# Reading a minibinder interface on a DUF11 domain

A surface of β-strands and loops rich in serine, threonine and small hydrophobic residues poses a chemical problem: a binder must replace the hydrogen bonds of displaced water while fitting closely against short side chains. Here that surface belonged to a DUF11 domain-containing protein from Geomonas silvestris, and the partner was a 66-residue minibinder. All structures and binding effects below were computed, not measured.

Target: MNAAILVSEAVRNLTKGGVFATSASVLPGELLEYRMSVTNAGTLPASSVTLTSPLPGNSSTVPSTLRISTSPSGDGPPCAAALCGTLQGAAGNLVARLGSGATESSGGTLQPGKTLYVFFRVKVE

Starting binder: MKYKVTLKSGQEVISNDPVGFPKYNPEDEEDDNMTVYLPPPVVIAELPNGEKLESLPSDIVSEEEL

In silico complex, binder last:
């Protein structure tokens, strides 16, 4: 197969020190951290790579917590919005524009065999 | 390090990095006030020939380190 983009998702309760899993138990006021991975498992470069994720209901994103990393850990600095994408509206979606040459309006290029991890945090209301 | 990723279609692909991590699936029952799930993201991308791809987390069934 010469075309394969893979995506995965996980969430952890950051306040309770939980691990990334398919779900998390949470109380109002606590912080969650979401991690999504995007992998080009094909043999061709992928361009215009864009991840769109719905935001969880009854929550608000924590400003300046969007990160893109080559590591599945939660470590690393937040990236600049122009390189990482933006959050769309209060009740809208996270939009991350990924890869080399990404802009606020266009996804970039993800080379074969490469993975990027997108992190953001929300506060449960 | 290489990972064999099995898709819902039965197709297998090789990844150089770990892709998905649900090694643990918590029970669906809640032990606190509320359980949250990740609403599924969508990834779109384009190949050099103009073909468009759309990928979902549910496309993946398993991941195995080789």
């Amino acid at each position: 197969m010469n075309a394969a983009i893979l995506v995965s998702e996980a969430v952890r309760n950051l306040t309770k020190g939980g691990v990334f899993a398919t779900s998390a138990s949470v109380l109002p006021g606590e912080l969650l951290e979401y991690r999504m991975s995007v992998t080009n498992a094909g043999t061709l470069p992928a361009s215009s790579v864009t991840l769109t994720s719905p935001l969880p209901g009854n929550s608000s994103t924590v400003p300046s917590t969007l990160r893109i990393s080559t590591s599945p850990s939660g470590d690393g600095p937040p990236c600049a919005a122009a390189l990482c994408g933006t959050l769309q509206g209060a009740a809208g979606n996270l939009v991350a524009r990924l890869g080399s040459g990404a802009t606020e309006s266009s996804g970039g290029t993800l080379q074969p065999g490469k993975t990027l991890y997108v992190f953001f945090r929300v506060k449960v209301e | 390090m290489k990972y064999k990723v099995t898709l819902k279609s039965g197709q297998e692909v090789i990844s150089n990095d770990p892709v998905g991590f649900p090694k643990y699936n918590p029970e669906d029952e809640e032990d606190d006030n509320m359980t949250v799930y990740l609403p599924p993201p969508v990834v779109i991308a384009e190949l050099p020939n103009g073909e468009k791809l759309e990928s979902l987390p549910s496309d993946i069934v398993s991941e195995e380190e080789l």

Each variant was compared with the parent, the best design up to that point. Substitutions always refer to the binder.

## 1. p.Ser15Asn, p.Met34Phe and p.Leu56Tyr

Predicted binding was essentially unchanged, so the parent stayed. In the binder's third strand, Phe34 kept methionine's backbone pairing with target Val26 but shifted its packing to target Pro28. Asn15 reached target Leu6, while hydrogen bonds to target Tyr117 and Ser37 disappeared. Gains and losses may have cancelled.

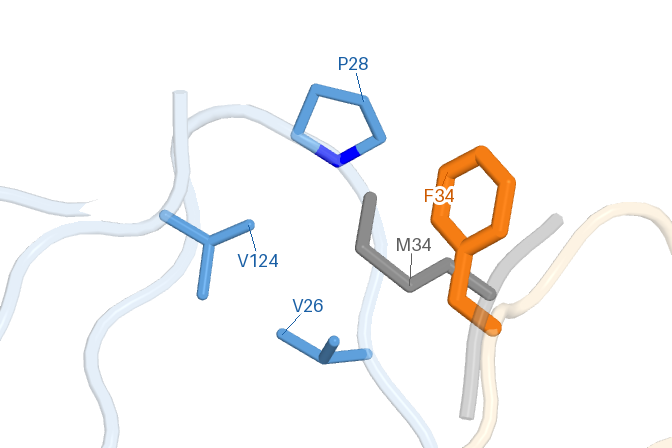
Position 34 with p.Met34Phe near target Val26, Pro28 and Val124, with the old side chain gray, the new one orange and the target blue. Only one of the repeated predictions is pictured each time, with dashes for its possible hydrogen bonds; the discussion ignores those that don't recur across predictions.

## 2. p.Val5Gly and p.Tyr37Phe

This pair was predicted to bind more weakly. In the parent, first-strand Val5 rested on target Leu6 and loop residue Tyr37 on target Ser23. Glycine generally destabilizes strands and phenylalanine lacks tyrosine's hydroxyl, but no reliable pose emerged to test either explanation.

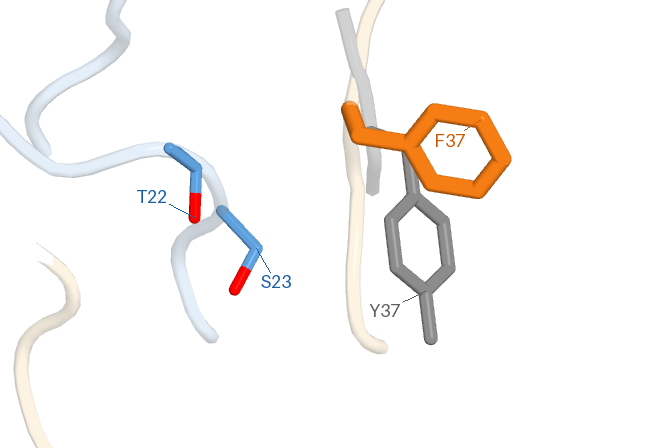
The p.Tyr37Phe substitution beside target Thr22 and Ser23.

## 3. p.Asn25Phe, p.Ala45Leu and p.Pro57Met

Much weaker binding was predicted, and the variant could not be placed confidently. Ala45, in the fourth strand, had fitted against target Val49, where leucine may have been too large. Replacing loop residue Pro57, which lay on target Val7, or Asn25, which grazed target Thr22, could also have mattered.

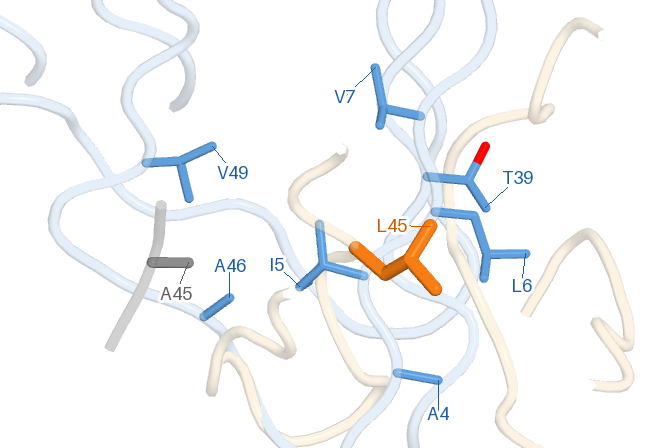
The p.Ala45Leu variant laid onto the earlier pose, near target Ile5, Val7 and Val49.

## 4. p.Gln11Trp and p.Glu46Asp

These too were predicted to bind far more weakly. Second-strand Gln11 had touched target Met1, and Glu46 had bonded through its backbone to target Ser47. Aspartate is a poorer strand former and tryptophan is bulky, though the uncertain pose left the cause open.

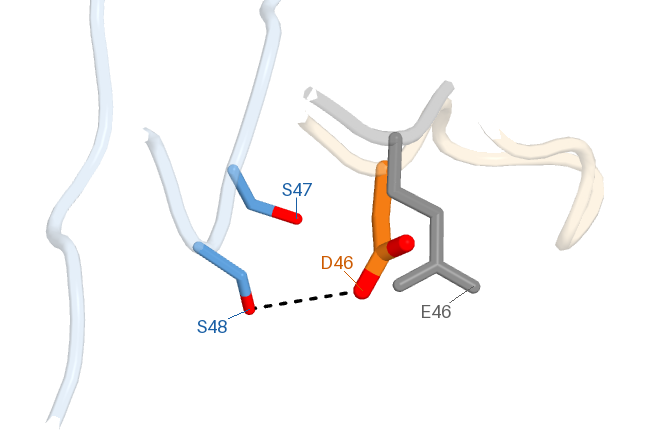
The p.Glu46Asp substitution next to target Ser47 and Ser48.

## 5. p.Asp31His and p.Leu47Trp

The variant was expected to bind much more weakly and had no dependable pose. Loop residue Asp31 had made no lasting contact, whereas fourth-strand Leu47 had sat against target Ala3. Crowding by the indole ring was a plausible but unproven cause.

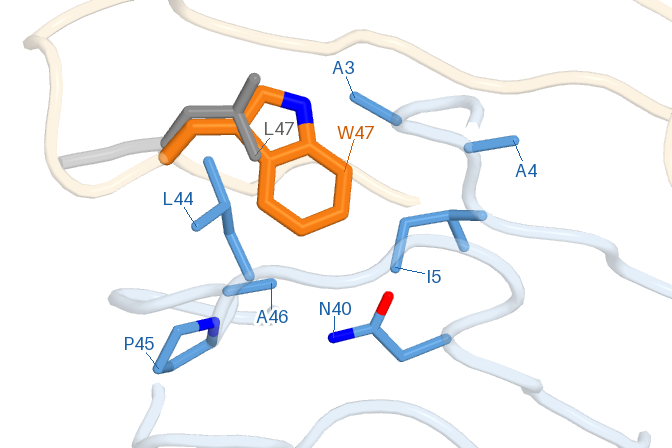
The p.Leu47Trp substitution among target Ala3, Leu44 and Pro45.

## 6. p.Asp28Glu and p.Met34Gln

Tighter binding was predicted, and both substitutions were carried forward. Gln34 preserved methionine's backbone pairing and packing with target Val26, so a polar side chain was compatible there. Neither acid at loop position 28 held a steady contact. Binder Asn16 gained a hydrogen bond to target Gly113, but other packing was lost, and the contacts did not clearly explain the gain.

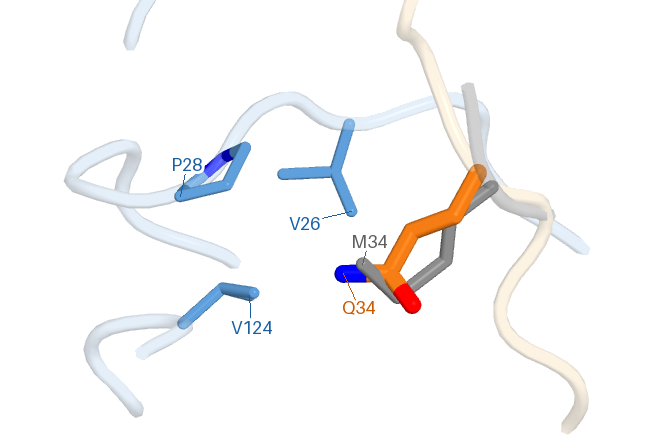
The p.Met34Gln substitution near target Val26, Pro28 and Val124.

## 7. p.Tyr24Leu and p.Pro26Tyr

The model predicted weaker binding. Both original loop residues had brushed target Thr22, and neither replacement stayed in contact. Hydrogen bonds to target Gly113 and Tyr117 also went, suggesting that the loop had rearranged, perhaps for want of proline's rigidity.

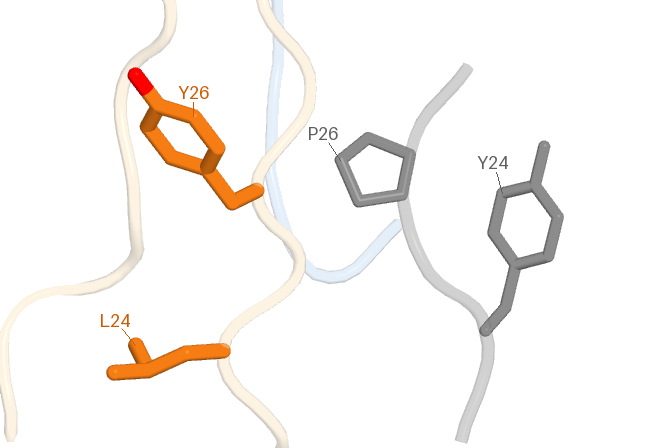
The p.Tyr24Leu and p.Pro26Tyr substitutions, with the old binder laid onto the new pose and no target residue close enough to draw.

## 8. p.Pro22Asp and p.Leu56Thr

This variant was predicted to bind more weakly than the parent. Loop residue Pro22 had nestled against target Ala10, Ala21 and Thr22, but aspartate only skimmed Thr22. A charged group probably suited that small, largely nonpolar patch poorly. Position 56 stayed marginal against target Val7.

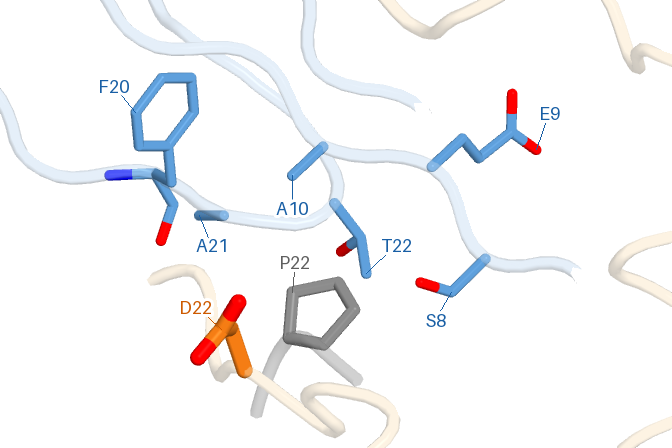
The p.Pro22Asp substitution near target Ala10, Ala21 and Thr22.

## 9. p.Pro41Ala, p.Val42Thr and p.Ile44Asn

The trio was predicted to bind more tightly and became the parent. Thr42 and Asn44 maintained the fourth strand's backbone pairing with target Thr52 and Thr50, polar neighbours that may suit them. Just before that strand, Ala41 gave up proline's contacts with target Glu9, Met36 and Leu51, keeping Ser53. However, binder Pro39 reached target Met36, and binder Pro40 reached target Pro54. The loop may have settled better, though no substitution could be credited alone.

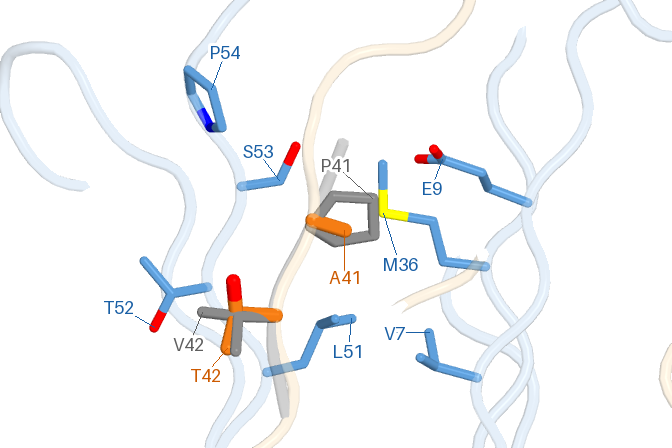
The p.Pro41Ala and p.Val42Thr substitutions beside target Met36, Thr52, Ser53 and Pro54.

## 10. p.Ser15Leu and p.Leu56His

Predicted binding tightened again, and both were kept. In the second strand, Ser15 had hardly reached target Thr39 and Thr115, whereas leucine settled against target Thr39 and Ala41. Covering their methyl groups was the likelier benefit, since His56 remained as peripheral to target Val7 as leucine had been.

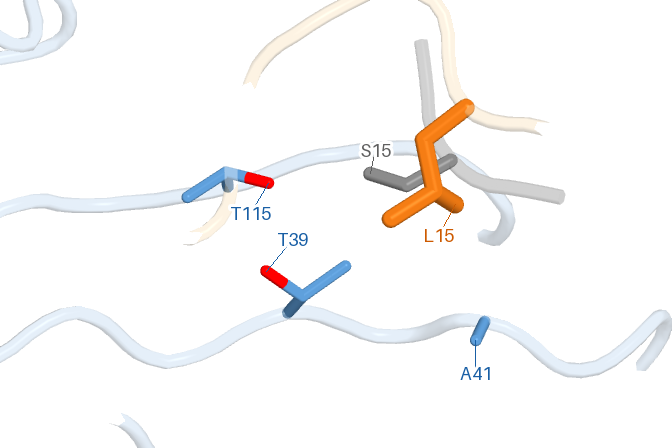
The p.Ser15Leu substitution near target Thr39, Ala41 and Thr115.

## 11. p.Asn33Asp and p.Leu38Pro

Far weaker binding was predicted. Loop residue Asp33 formed a salt bridge with target Lys16 but lost asparagine's hydrogen bond to target Ser25. Pro38 kept leucine's contacts with target Glu9, Ala10 and Val11 while trading Thr22 for Tyr34. Binder Lys23 and Glu28 also lost backbone bonds to the target, which the salt bridge apparently could not offset.

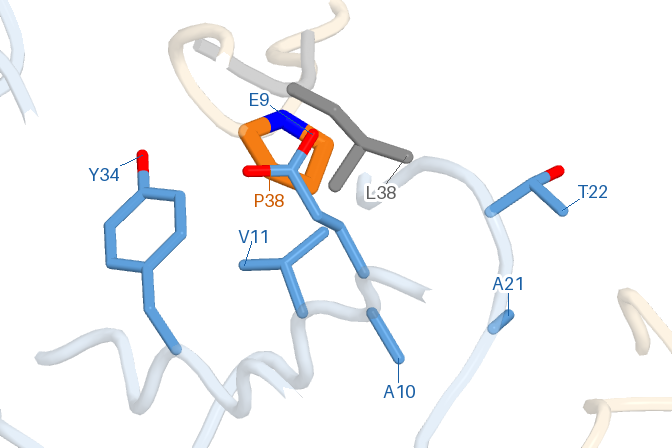
The p.Leu38Pro substitution among target Glu9, Ala10, Val11, Thr22 and Tyr34.

## 12. p.Glu28Asp, p.Asn33Lys and p.Pro57Phe

The variant was modelled as binding much more weakly. In this parent, Glu28 lay against target Ala24 and bonded through its backbone to target Ser25, but the shorter aspartate disengaged. Lys33 also lost the Ser25 hydrogen bond and placed positive charge near target Lys16. These changes may have outweighed the contact Phe57 added with target Ser8.

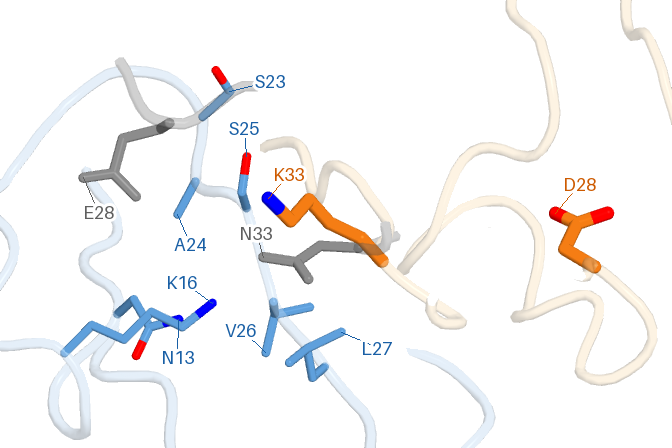
The p.Asn33Lys and p.Glu28Asp substitutions near target Lys16, Ala24, Ser25 and Leu27.

## 13. p.Pro18Ser, p.Leu38Val and p.Leu53Ala

Together these were predicted to bind far more weakly. Loop residue Ser18 exchanged proline's contact with target Pro72 and backbone bond to target Tyr117 for a bond to target Thr115. Val38 retained most of leucine's contacts, and fifth-strand position 53 was peripheral either way. A loosened loop around position 18 was one possible explanation.

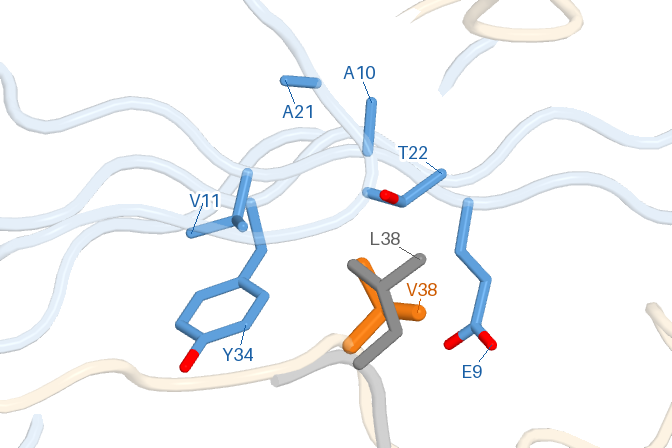
The p.Leu38Val substitution near target Glu9, Ala10, Val11 and Thr22.

## 14. p.Leu7Ala and p.Pro22Asp

The prediction was for much weaker binding. First-strand Leu7 had covered target Met1 and Leu6, while alanine scarcely reached Leu6. Asp22 again abandoned proline's patch, and binder Pro18 lost its bond to target Tyr117, as in variant 8. The repetition implicated aspartate without isolating it.

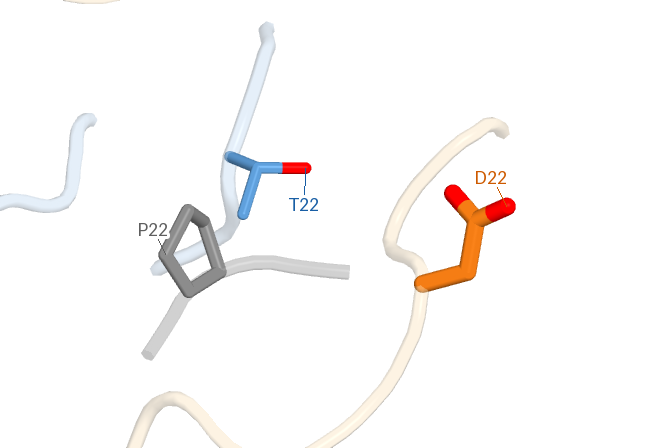
The p.Pro22Asp substitution near target Thr22, with the old binder laid onto the new pose.

## 15. p.Val5Gln and p.Val19Leu

This pair was expected to bind far more weakly. Gln5 met target Leu6 more closely than valine had. Loop residue Leu19 kept the backbone bond to target Ser37 but moved from target Ser8 onto Leu6, Ser37 and Thr39. The added contacts did not explain the decline.

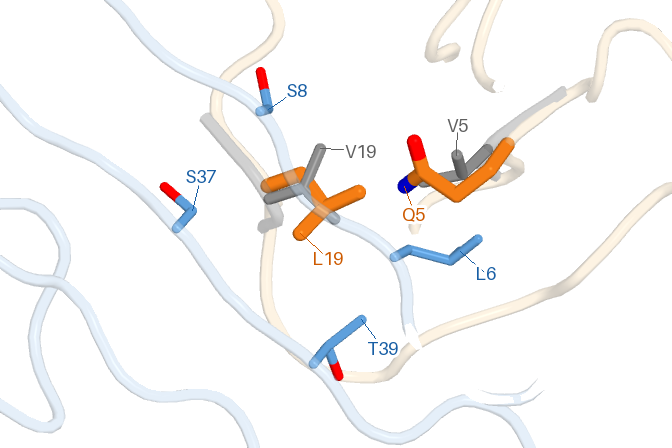
The p.Val19Leu and p.Val5Gln substitutions near target Leu6, Ser8, Ser37 and Thr39.

## 16. p.Val19Phe and p.Tyr37Phe

Here too, much weaker binding was predicted. Phe19 spread across target Leu6, Val7, Ser8, Ser37 and Thr39, and Phe37 stayed on target Ser23. Binder Glu28 and Asn33 lost their bonds to target Ser25. Bulk at position 19 may have displaced the binder, although p.Tyr37Phe had also featured in an earlier setback.

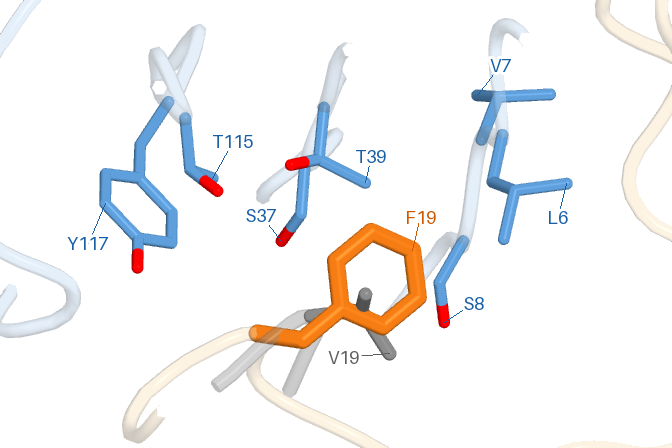
The p.Val19Phe substitution over target Leu6, Ser8, Ser37 and Thr39.

## 17. p.Leu38Phe and p.Pro39Lys

Binding was predicted to be weaker. Phe38 kept leucine's contacts and added target Tyr34, but Lys39 lost proline's contacts with target Tyr34 and Met36. Binder Pro40 also left target Pro54, so the rigid proline pair may have been shaping this loop.

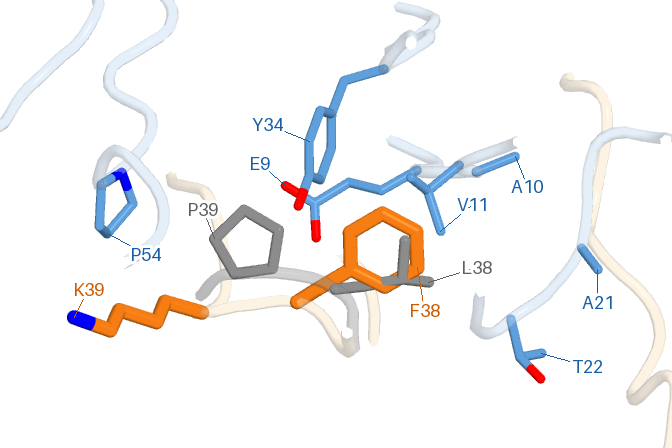
The p.Leu38Phe and p.Pro39Lys substitutions near target Val11, Tyr34 and Pro54.

## What the predictions favor

The best design was variant 10, which combined the substitutions of variants 6, 9 and 10. It had a confidently modelled interface and was predicted to bind far more tightly than the starting binder.

Final binder: MKYKVTLKSGQEVILNDPVGFPKYNPEEEEDDNQTVYLPPATVNAELPNGEKLESHPSDIVSEEEL

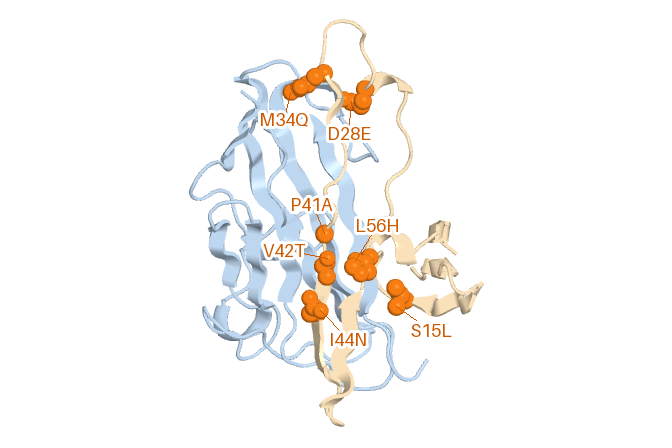
The final complex, with the target pale blue, the binder pale orange and side chains that differ from the start as orange spheres.

The predictions favored backbone pairing from binder positions 34 and 36 to target Val26 and Ala24, and from 42, 44 and 46 to target Thr52, Thr50 and Ser47. Polar side chains suited 34, 42 and 44. Between these strands and around them, the binder supplied modest hydrophobic residues (Leu7, Leu15, Val19, Leu38, Val43, Ala45 and Leu47) and prolines at 18, 22, 39 and 40. Glu28 and Asn33 engaged target Ser25, and Glu30 paired with target Lys16.

The predictions argued against extra bulk at 19, 45 or 47, charge at 22, 33 or 39, and trimming Leu7. Because substitutions always came in groups, each of these preferences remained an inference.